# An antibody Fv against an interleukin-8-like protein

The target is an interleukin-8-like protein from Elasmobranchii.

Target sequence: MNSKITVTVIAFFILYLSPTQCTLTIRSRVEPRCQCINYVSEPINPCRMKDIEILPISPHCSQVEVIITLKDGTKVCVDPEASWVKPMIDRLLVQN

Starting Fv, numbered sequentially along each chain: VH: EVQLVESGGVLVKPGGSLKLSCAASGFKFDFLHMSWVRQTPEKRLEWVATINNDGSYKYYTDDVKGRFTVSRDNARNNLFLQMSHLRSEDTGIYYCSRIYLGLTLDFWGRGTTLTVSS VL: DIQMTQSPTSLSVSVGETVTITCRISENINKKLAWYQQKEGKSPQLLVYAASNLEDGVPSRFSGSGSGTQYSLKINSLQSEDFGNYYCQHEKNLPLTFGGGTKVEIK

Predicted structure:
Amino acid sequence: MNSKITVTVIAFFILYLSPTQCTLTIRSRVEPRCQCINYVSEPINPCRMKDIEILPISPHCSQVEVIITLKDGTKVCVDPEASWVKPMIDRLLVQN
Amino acid sequence: EVQLVESGGVLVKPGGSLKLSCAASGFKFDFLHMSWVRQTPEKRLEWVATINNDGSYKYYTDDVKGRFTVSRDNARNNLFLQMSHLRSEDTGIYYCSRIYLGLTLDFWGRGTTLTVSS
Amino acid sequence: DIQMTQSPTSLSVSVGETVTITCRISENINKKLAWYQQKEGKSPQLLVYAASNLEDGVPSRFSGSGSGTQYSLKINSLQSEDFGNYYCQHEKNLPLTFGGGTKVEIK
Repeated sequence: MNSKITVTVIAFFILYLSPTQCTLTIRSRVEPRCQCINYVSEPINPCRMKDIEILPISPHCSQVEVIITLKDGTKVCVDPEASWVKPMIDRLLVQN
Repeated sequence: EVQLVESGGVLVKPGGSLKLSCAASGFKFDFLHMSWVRQTPEKRLEWVATINNDGSYKYYTDDVKGRFTVSRDNARNNLFLQMSHLRSEDTGIYYCSRIYLGLTLDFWGRGTTLTVSS
Repeated sequence: DIQMTQSPTSLSVSVGETVTITCRISENINKKLAWYQQKEGKSPQLLVYAASNLEDGVPSRFSGSGSGTQYSLKINSLQSEDFGNYYCQHEKNLPLTFGGGTKVEIK
């Protein structure tokens, strides 16, 4: 085992041992109408999520909506002010 | 680290015009709504204006409609408040603030002081 | 506009006392309420959102409670760094309105 194999194994090991790095994208788009009818109140494991959409307020929707697409394709609305939601969104909004 | 830095507040005579600026850093500026809130000399807080993330919607308190215009430059992470026909009642400290996804003002800048006096 | 009535207007208290500030609202805001602290010479800082959720980094001696049209901010065992002005704000819809503020002074 030489240094190149050791470096590759360590890098590979680090990538597979970082389960908190579940791939989750966040995006924003403007919609003229409210899209959410029902809201999920229970916390959702971030690793079940595929992407998060932020829909801003508009003249026809006076509230911001957060829509999560799960990995199984299901779309759910969540309260952006729920105690489990804000910290997750804050991490996704950080810019290095 | 989230930072919001306002500038442009000065002494202006009644009827004058002024543009305030707010430089934002440390977050995806173009994802979030931004607001201007002012604090009167009596320490009361008054919401002034809100602009949505891409600038397509703008909202104003009734007192300032027709006199103030909020705008943003998402390429440079700047928020602006263009003010005209200034009155003594516009005197105060002007804060830019970040709106977390609902209507929570979760970060406030340092403030810039506008004095409207003859 | 949603009217916000904050009480008391001022408090003079000793370190270690428990403080309660109340905000009454002209309509049901369904826990859409925030609390802010403003120390002398500083900008406001978020303490509580959604009536009872503590912002990250805020000491656990602060707590928010309430529902409907009445909400409270409680400071258990007040510290010397806690003096300043406190404001409530509804988060229900635009226009945003604030309570008139509560000045907390160390006796």

Every structure and every effect on binding here was computed from a predicted interface, and none was measured.

## Around CDR-H1

We began with VH F31Y, and predicted binding stayed about the same. The phenylalanine lay against target residues I26, R27, S28 and L93. Tyrosine kept those contacts and added a hydrogen bond to the I26 backbone, perhaps gaining only what it cost to take its hydroxyl out of water. The starting design remained the current lead.

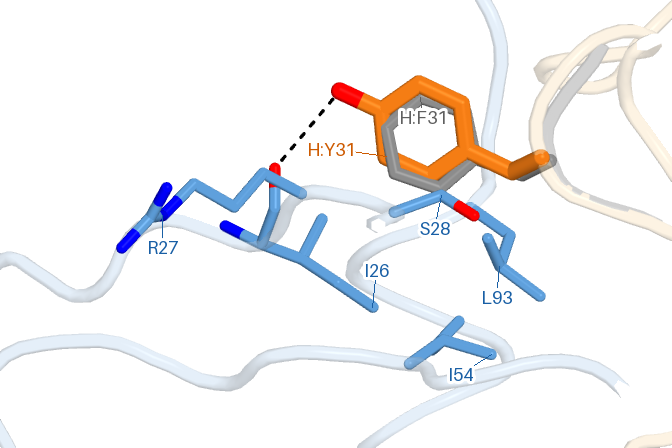
VH F31Y near target I26, R27, S28 and L93, with the old side chain in gray, the new in orange and the target's residues in blue. Each close-up shows one of several predicted models, with close polar atoms joined by dashes; the description keeps to bonds found in a majority of the models.

The next step paired VH G26W with VL N53K and left the modelled interaction essentially level. The glycine had grazed target V94 and Q95, whereas tryptophan touched N96 and formed a backbone hydrogen bond with Q95. The lysine kept asparagine's bond to the target's E81 backbone but let go of S83, and VH D106 lost its salt bridge to target K86. Gains and losses may have cancelled, and neither change was kept.

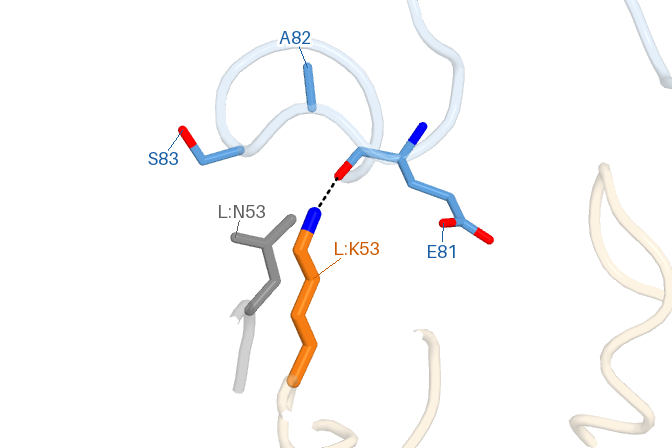
VL N53K beside target E81, A82 and S83.

## CDR-H2 and the VL framework

With VH Y57F and VH L101R, the Fv was predicted to bind far worse. No reliable complex emerged, so we had only the old contacts to go on. The tyrosine had rested on target S58 and P59, and the leucine on I54, P80 and I89. Putting a charge into that hydrophobic patch was the likelier problem, though the changes were not separated.

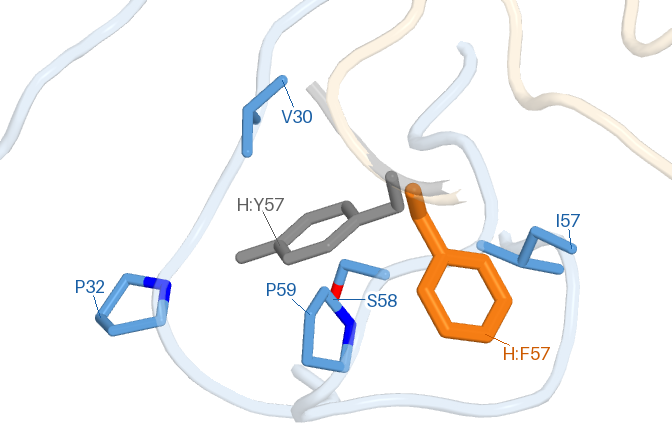
VH Y57F with target I57, S58 and P59.

VL Y49A together with VL N53Y also made the modelled interaction much weaker. The framework tyrosine had leaned on target E81 and K86, while the asparagine bonded to the E81 backbone and touched S83. Stripping one side chain and enlarging its neighbour plausibly spoiled the fit, but the placement was too uncertain to show how.

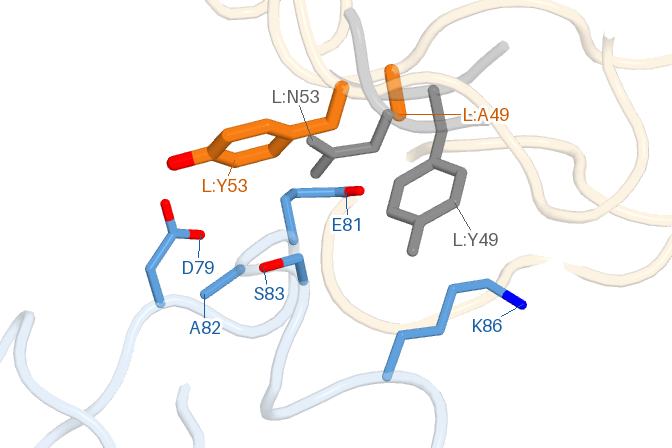
VL Y49A and VL N53Y near target E81, S83 and K86.

We then tried VH Y57V alone, and the design was predicted to bind better, becoming the current lead. Valine met the same target residues as tyrosine, S58 and P59. A compact side chain was apparently enough for this loop, but the contacts did not explain the gain.

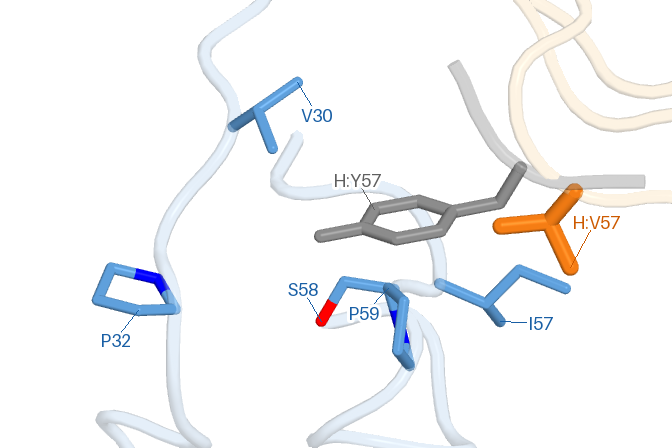
VH Y57V against target S58 and P59.

On that background, VL Y49S weakened the modelled interaction. Serine made no lasting contact where the ring had covered target E81 and K86. Farther away, VH G26, K28 and Y100 lost hydrogen bonds to the target's backbone, suggesting that the ring helped seat the whole Fv.

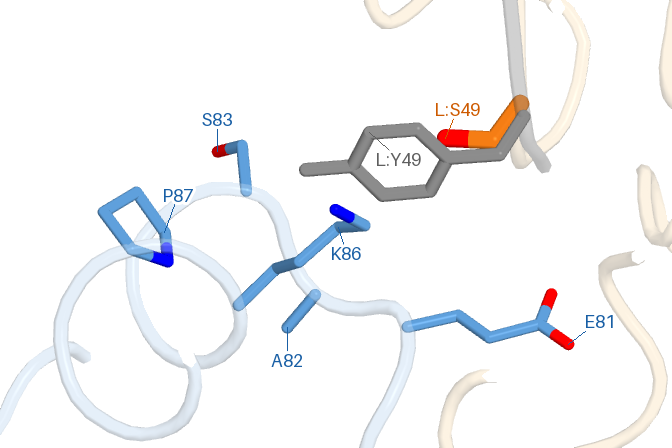
VL Y49S facing target E81 and K86.

## The target's C-terminal end and its E81–K86 patch

Next came VH F27L with VH K28E, and predicted binding fell sharply. The phenylalanine had only brushed target L93 to Q95, but the lysine had lain along L93 and hydrogen-bonded to the L93 and V94 backbone. Glutamate cannot donate to backbone carbonyls as lysine can, and losing the ring may have reshaped the loop. Without a dependable complex, both remained guesses.

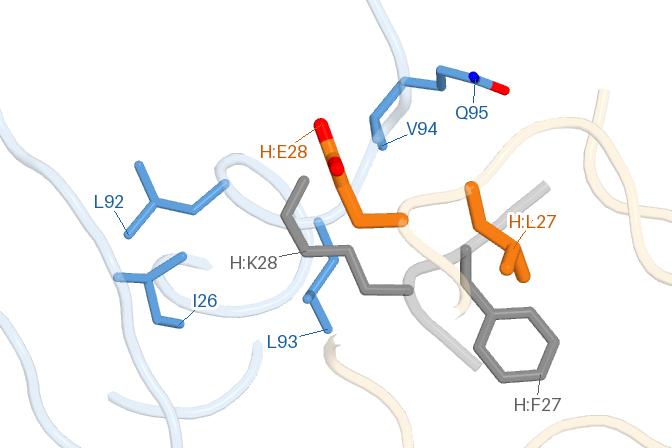
VH F27L and VH K28E alongside target L93, V94 and Q95.

The modelled interaction got stronger with VH G26A and VH T104Y, and both entered the current lead. Alanine preserved the backbone bond to target Q95. Tyrosine traded threonine's hydrogen bond to target E81 for contact with both E81 and K86, whose long side chains offer a ring some nonpolar surface. VH Y100 left target P80, reached L93 and bonded to D90, while VH K28 lost its bond to V94. The credit belonged to the pair.

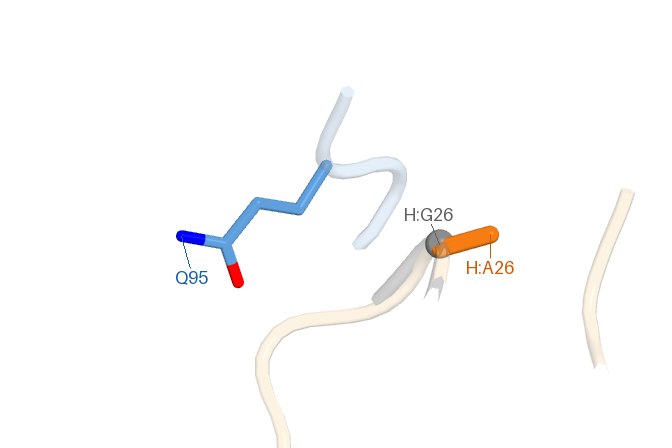
VH G26A next to target Q95.

Combining VH Y59S with VL Y49I gave a design predicted to bind much worse. Serine lost the tyrosine's hydrophobic contact with target I57. The isoleucine touched target E81 instead of K86, and the salt bridge from VH D106 to K86 disappeared. Removing rings at two separate patches probably cost too much packing.

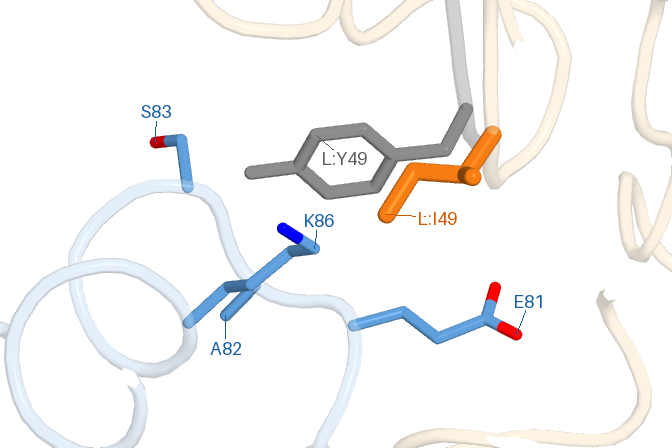
VL Y49I near target E81 and K86.

We revisited VL Y49S on the current lead, and this time the predicted loss was large. Serine gave up target K86 and only skimmed E81. The VH D106 salt bridge to K86 went too, as did the VH A26 bond to target Q95. Evidently a hydroxyl alone could not stand in for tyrosine.

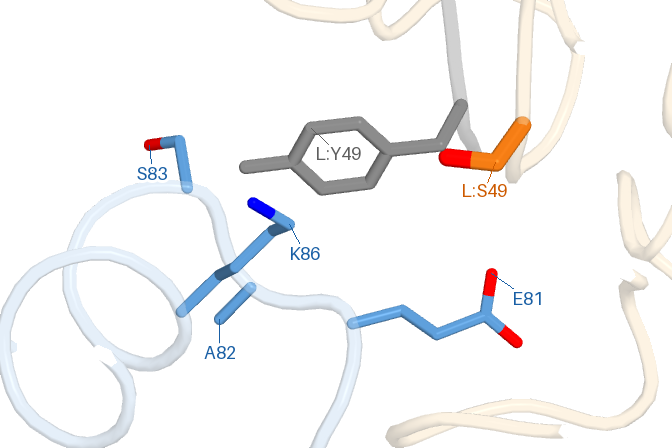
VL Y49S beside target E81, S83 and K86.

VH N53E plus VL N53F left the modelled interaction far weaker, with no trustworthy placement. The VH asparagine had bonded to target S28 and touched P56, and the VL asparagine had bonded to the target's E81 backbone. Neither replacement normally donates a side-chain hydrogen bond, which may have mattered at either site.

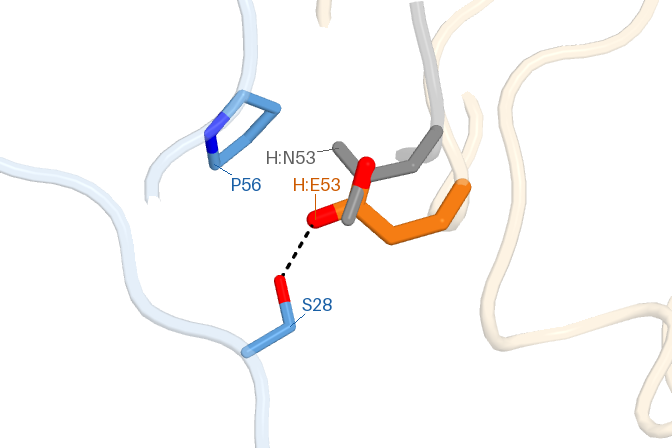
VH N53E with target S28 and P56.

The step combining VH Y104R and VL Y49G was predicted to bind worse. Arginine formed a salt bridge with target E81, and VH K28 and VL N53 each gained a hydrogen bond. However, both rings had left target K86, and VH contacts with target P56 and I57 fell away. The new polar contacts seemingly could not repay the lost packing.

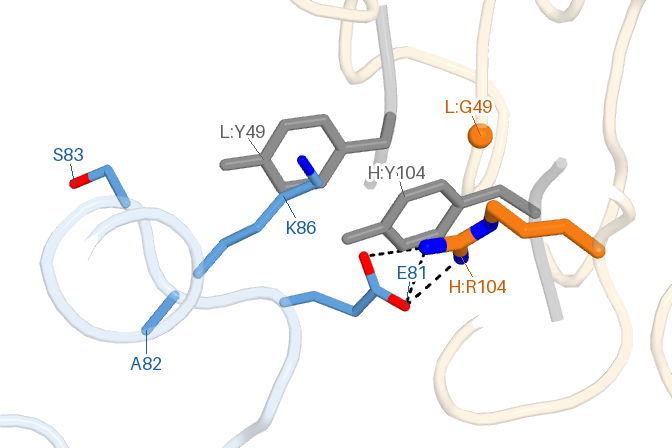
VH Y104R and VL Y49G around target E81 and K86.

## CDR-H3 and its neighbouring loops

When we made VH F31P and VH L101Q, the modelled interaction weakened greatly and the Fv docked differently. Proline touched target R33 instead of the phenylalanine's patch from I26 to S28 and L93. Glutamine abandoned the leucine's partners, target I54, V64, P80 and I89, for S62 and Q63, hydrogen-bonding to S62. Those two hydrophobic side chains had probably helped fix the original orientation.

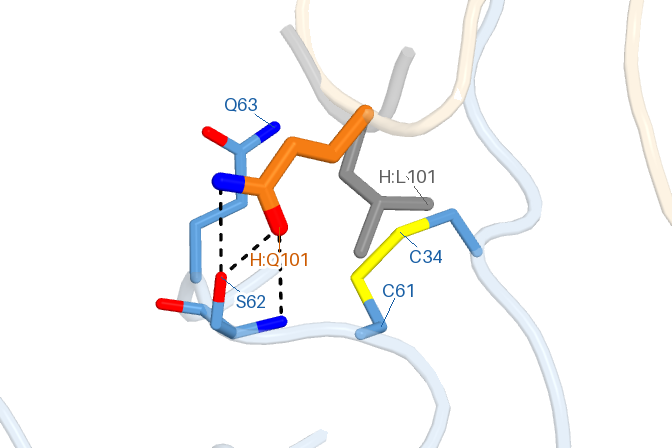
VH L101Q near target S62 and Q63, with the old binder laid onto the new pose.

VH G102F with VL N53R was predicted to bind far worse. Locally, contacts grew: phenylalanine reached target V64, P80 and E81, where glycine had just grazed E81, and arginine kept the E81 backbone bond while shifting from S83 to E81 and A82. But VH N53 lost target P56, VH Y59 lost I57, and VH Y100 lost its bond to the D90 backbone. The added bulk may have levered the Fv away.

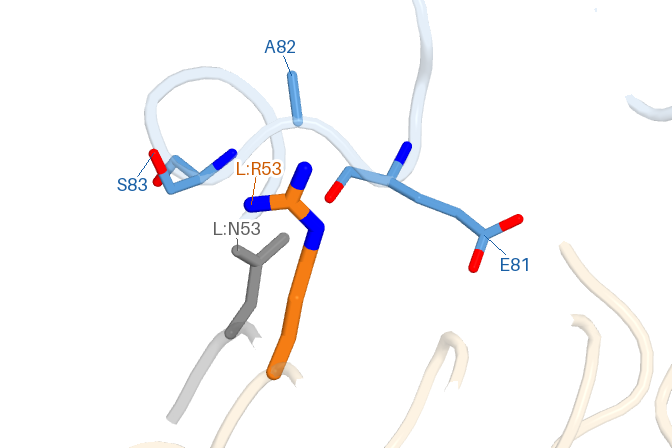
VL N53R over target E81, A82 and S83.

A single change, VH N52E, made the modelled interaction weaker. Asparagine had scarcely met target I57, while glutamate lay against S58 with no salt bridge to offset its charge. VH L101 gained target K86, but VH N53 slipped off P56, so the longer side chain may have disturbed CDR-H2.

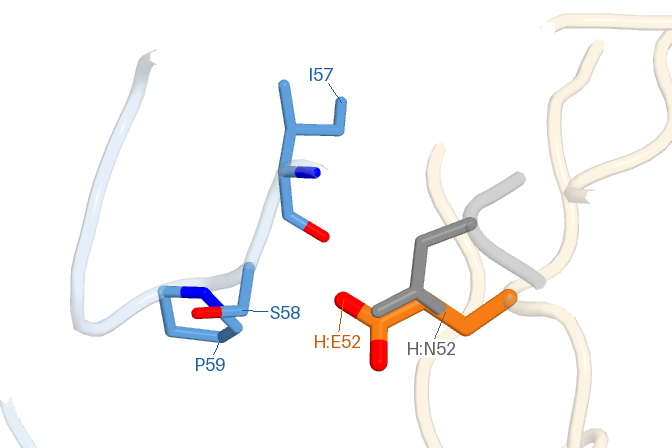
VH N52E near target I57 and S58.

With VH H33A and VL E55N, the design was predicted to bind better, and it became the current lead. Alanine surrendered histidine's contacts with target P56 and I57, including a backbone hydrogen bond. Asparagine replaced a salt bridge to target K86 with a hydrogen bond, and VH D106 lost its bridge as well. In return, VH L101 gained target V85 and K86, and VL Y49 regained E81. The pair may have let the Fv settle more snugly against the helix.

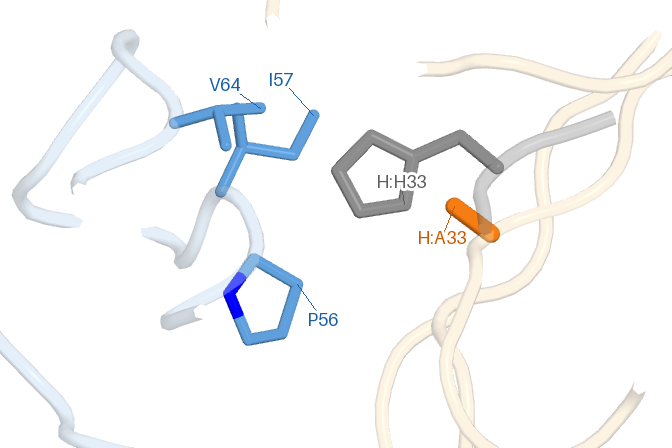
VH H33A opposite target P56, I57 and V64.

Restoring histidine with VH A33H, alongside VH L103R, made the modelled interaction much weaker. Histidine touched target P56, I57 and V64, and CDR-H2 gained contacts nearby. Arginine left the leucine's partner, target I57, for a salt bridge with E81, while VH Y100 lost its hold on target D90. Earlier leads had carried this histidine, which made arginine the likelier cause, though that was not isolated.

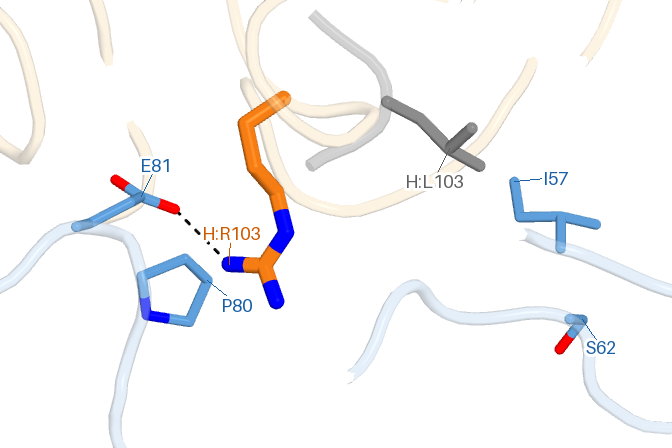
VH L103R among target I57, P80 and E81.

## What this target wants

The best design carried VH G26A, H33A, Y57V and T104Y, together with VL E55N. Its interface was modelled with confidence, and it was predicted to bind far better than the start.

Its sequence: VH: EVQLVESGGVLVKPGGSLKLSCAASAFKFDFLAMSWVRQTPEKRLEWVATINNDGSVKYYTDDVKGRFTVSRDNARNNLFLQMSHLRSEDTGIYYCSRIYLGLYLDFWGRGTTLTVSS VL: DIQMTQSPTSLSVSVGETVTITCRISENINKKLAWYQQKEGKSPQLLVYAASNLNDGVPSRFSGSGSGTQYSLKINSLQSEDFGNYYCQHEKNLPLTFGGGTKVEIK

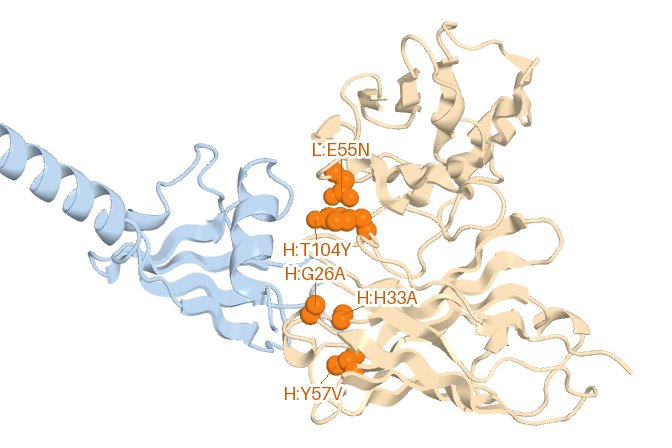
The whole final complex, with the target in pale blue, the binder in pale orange and side chains that differ from the start as orange spheres.

The predictions favored a core of hydrophobic and aromatic side chains. VH L101 sat against target P80, V85, K86 and I89, VH Y100 spanned K86, D90 and L93, and tyrosines at VH 104 and VL 49 covered E81 and K86. The evidence was clearest for VL Y49, since every design that replaced it was predicted to bind worse.

Around that core, they favored an aromatic at VH 31 for target I26 to S28 and L93, and valine over tyrosine at VH 57 beside P59. VH Y59 and L103 held target I57, VH K28 lay along L93, and the asparagine at position 53 of each chain supplied a hydrogen bond, although these were only replaced in paired changes. Alanine at VH 33 and asparagine at VL 55 were favored as a pair.

What they disfavored was shrinking VL Y49, placing glutamate at VH 52, and combinations that made VH 101 polar or added bulk at VH 102 and VL 53. Neither design that gained an arginine salt bridge to target E81 improved in the predictions. A new contact was best judged by whether the rest of the interface stayed seated.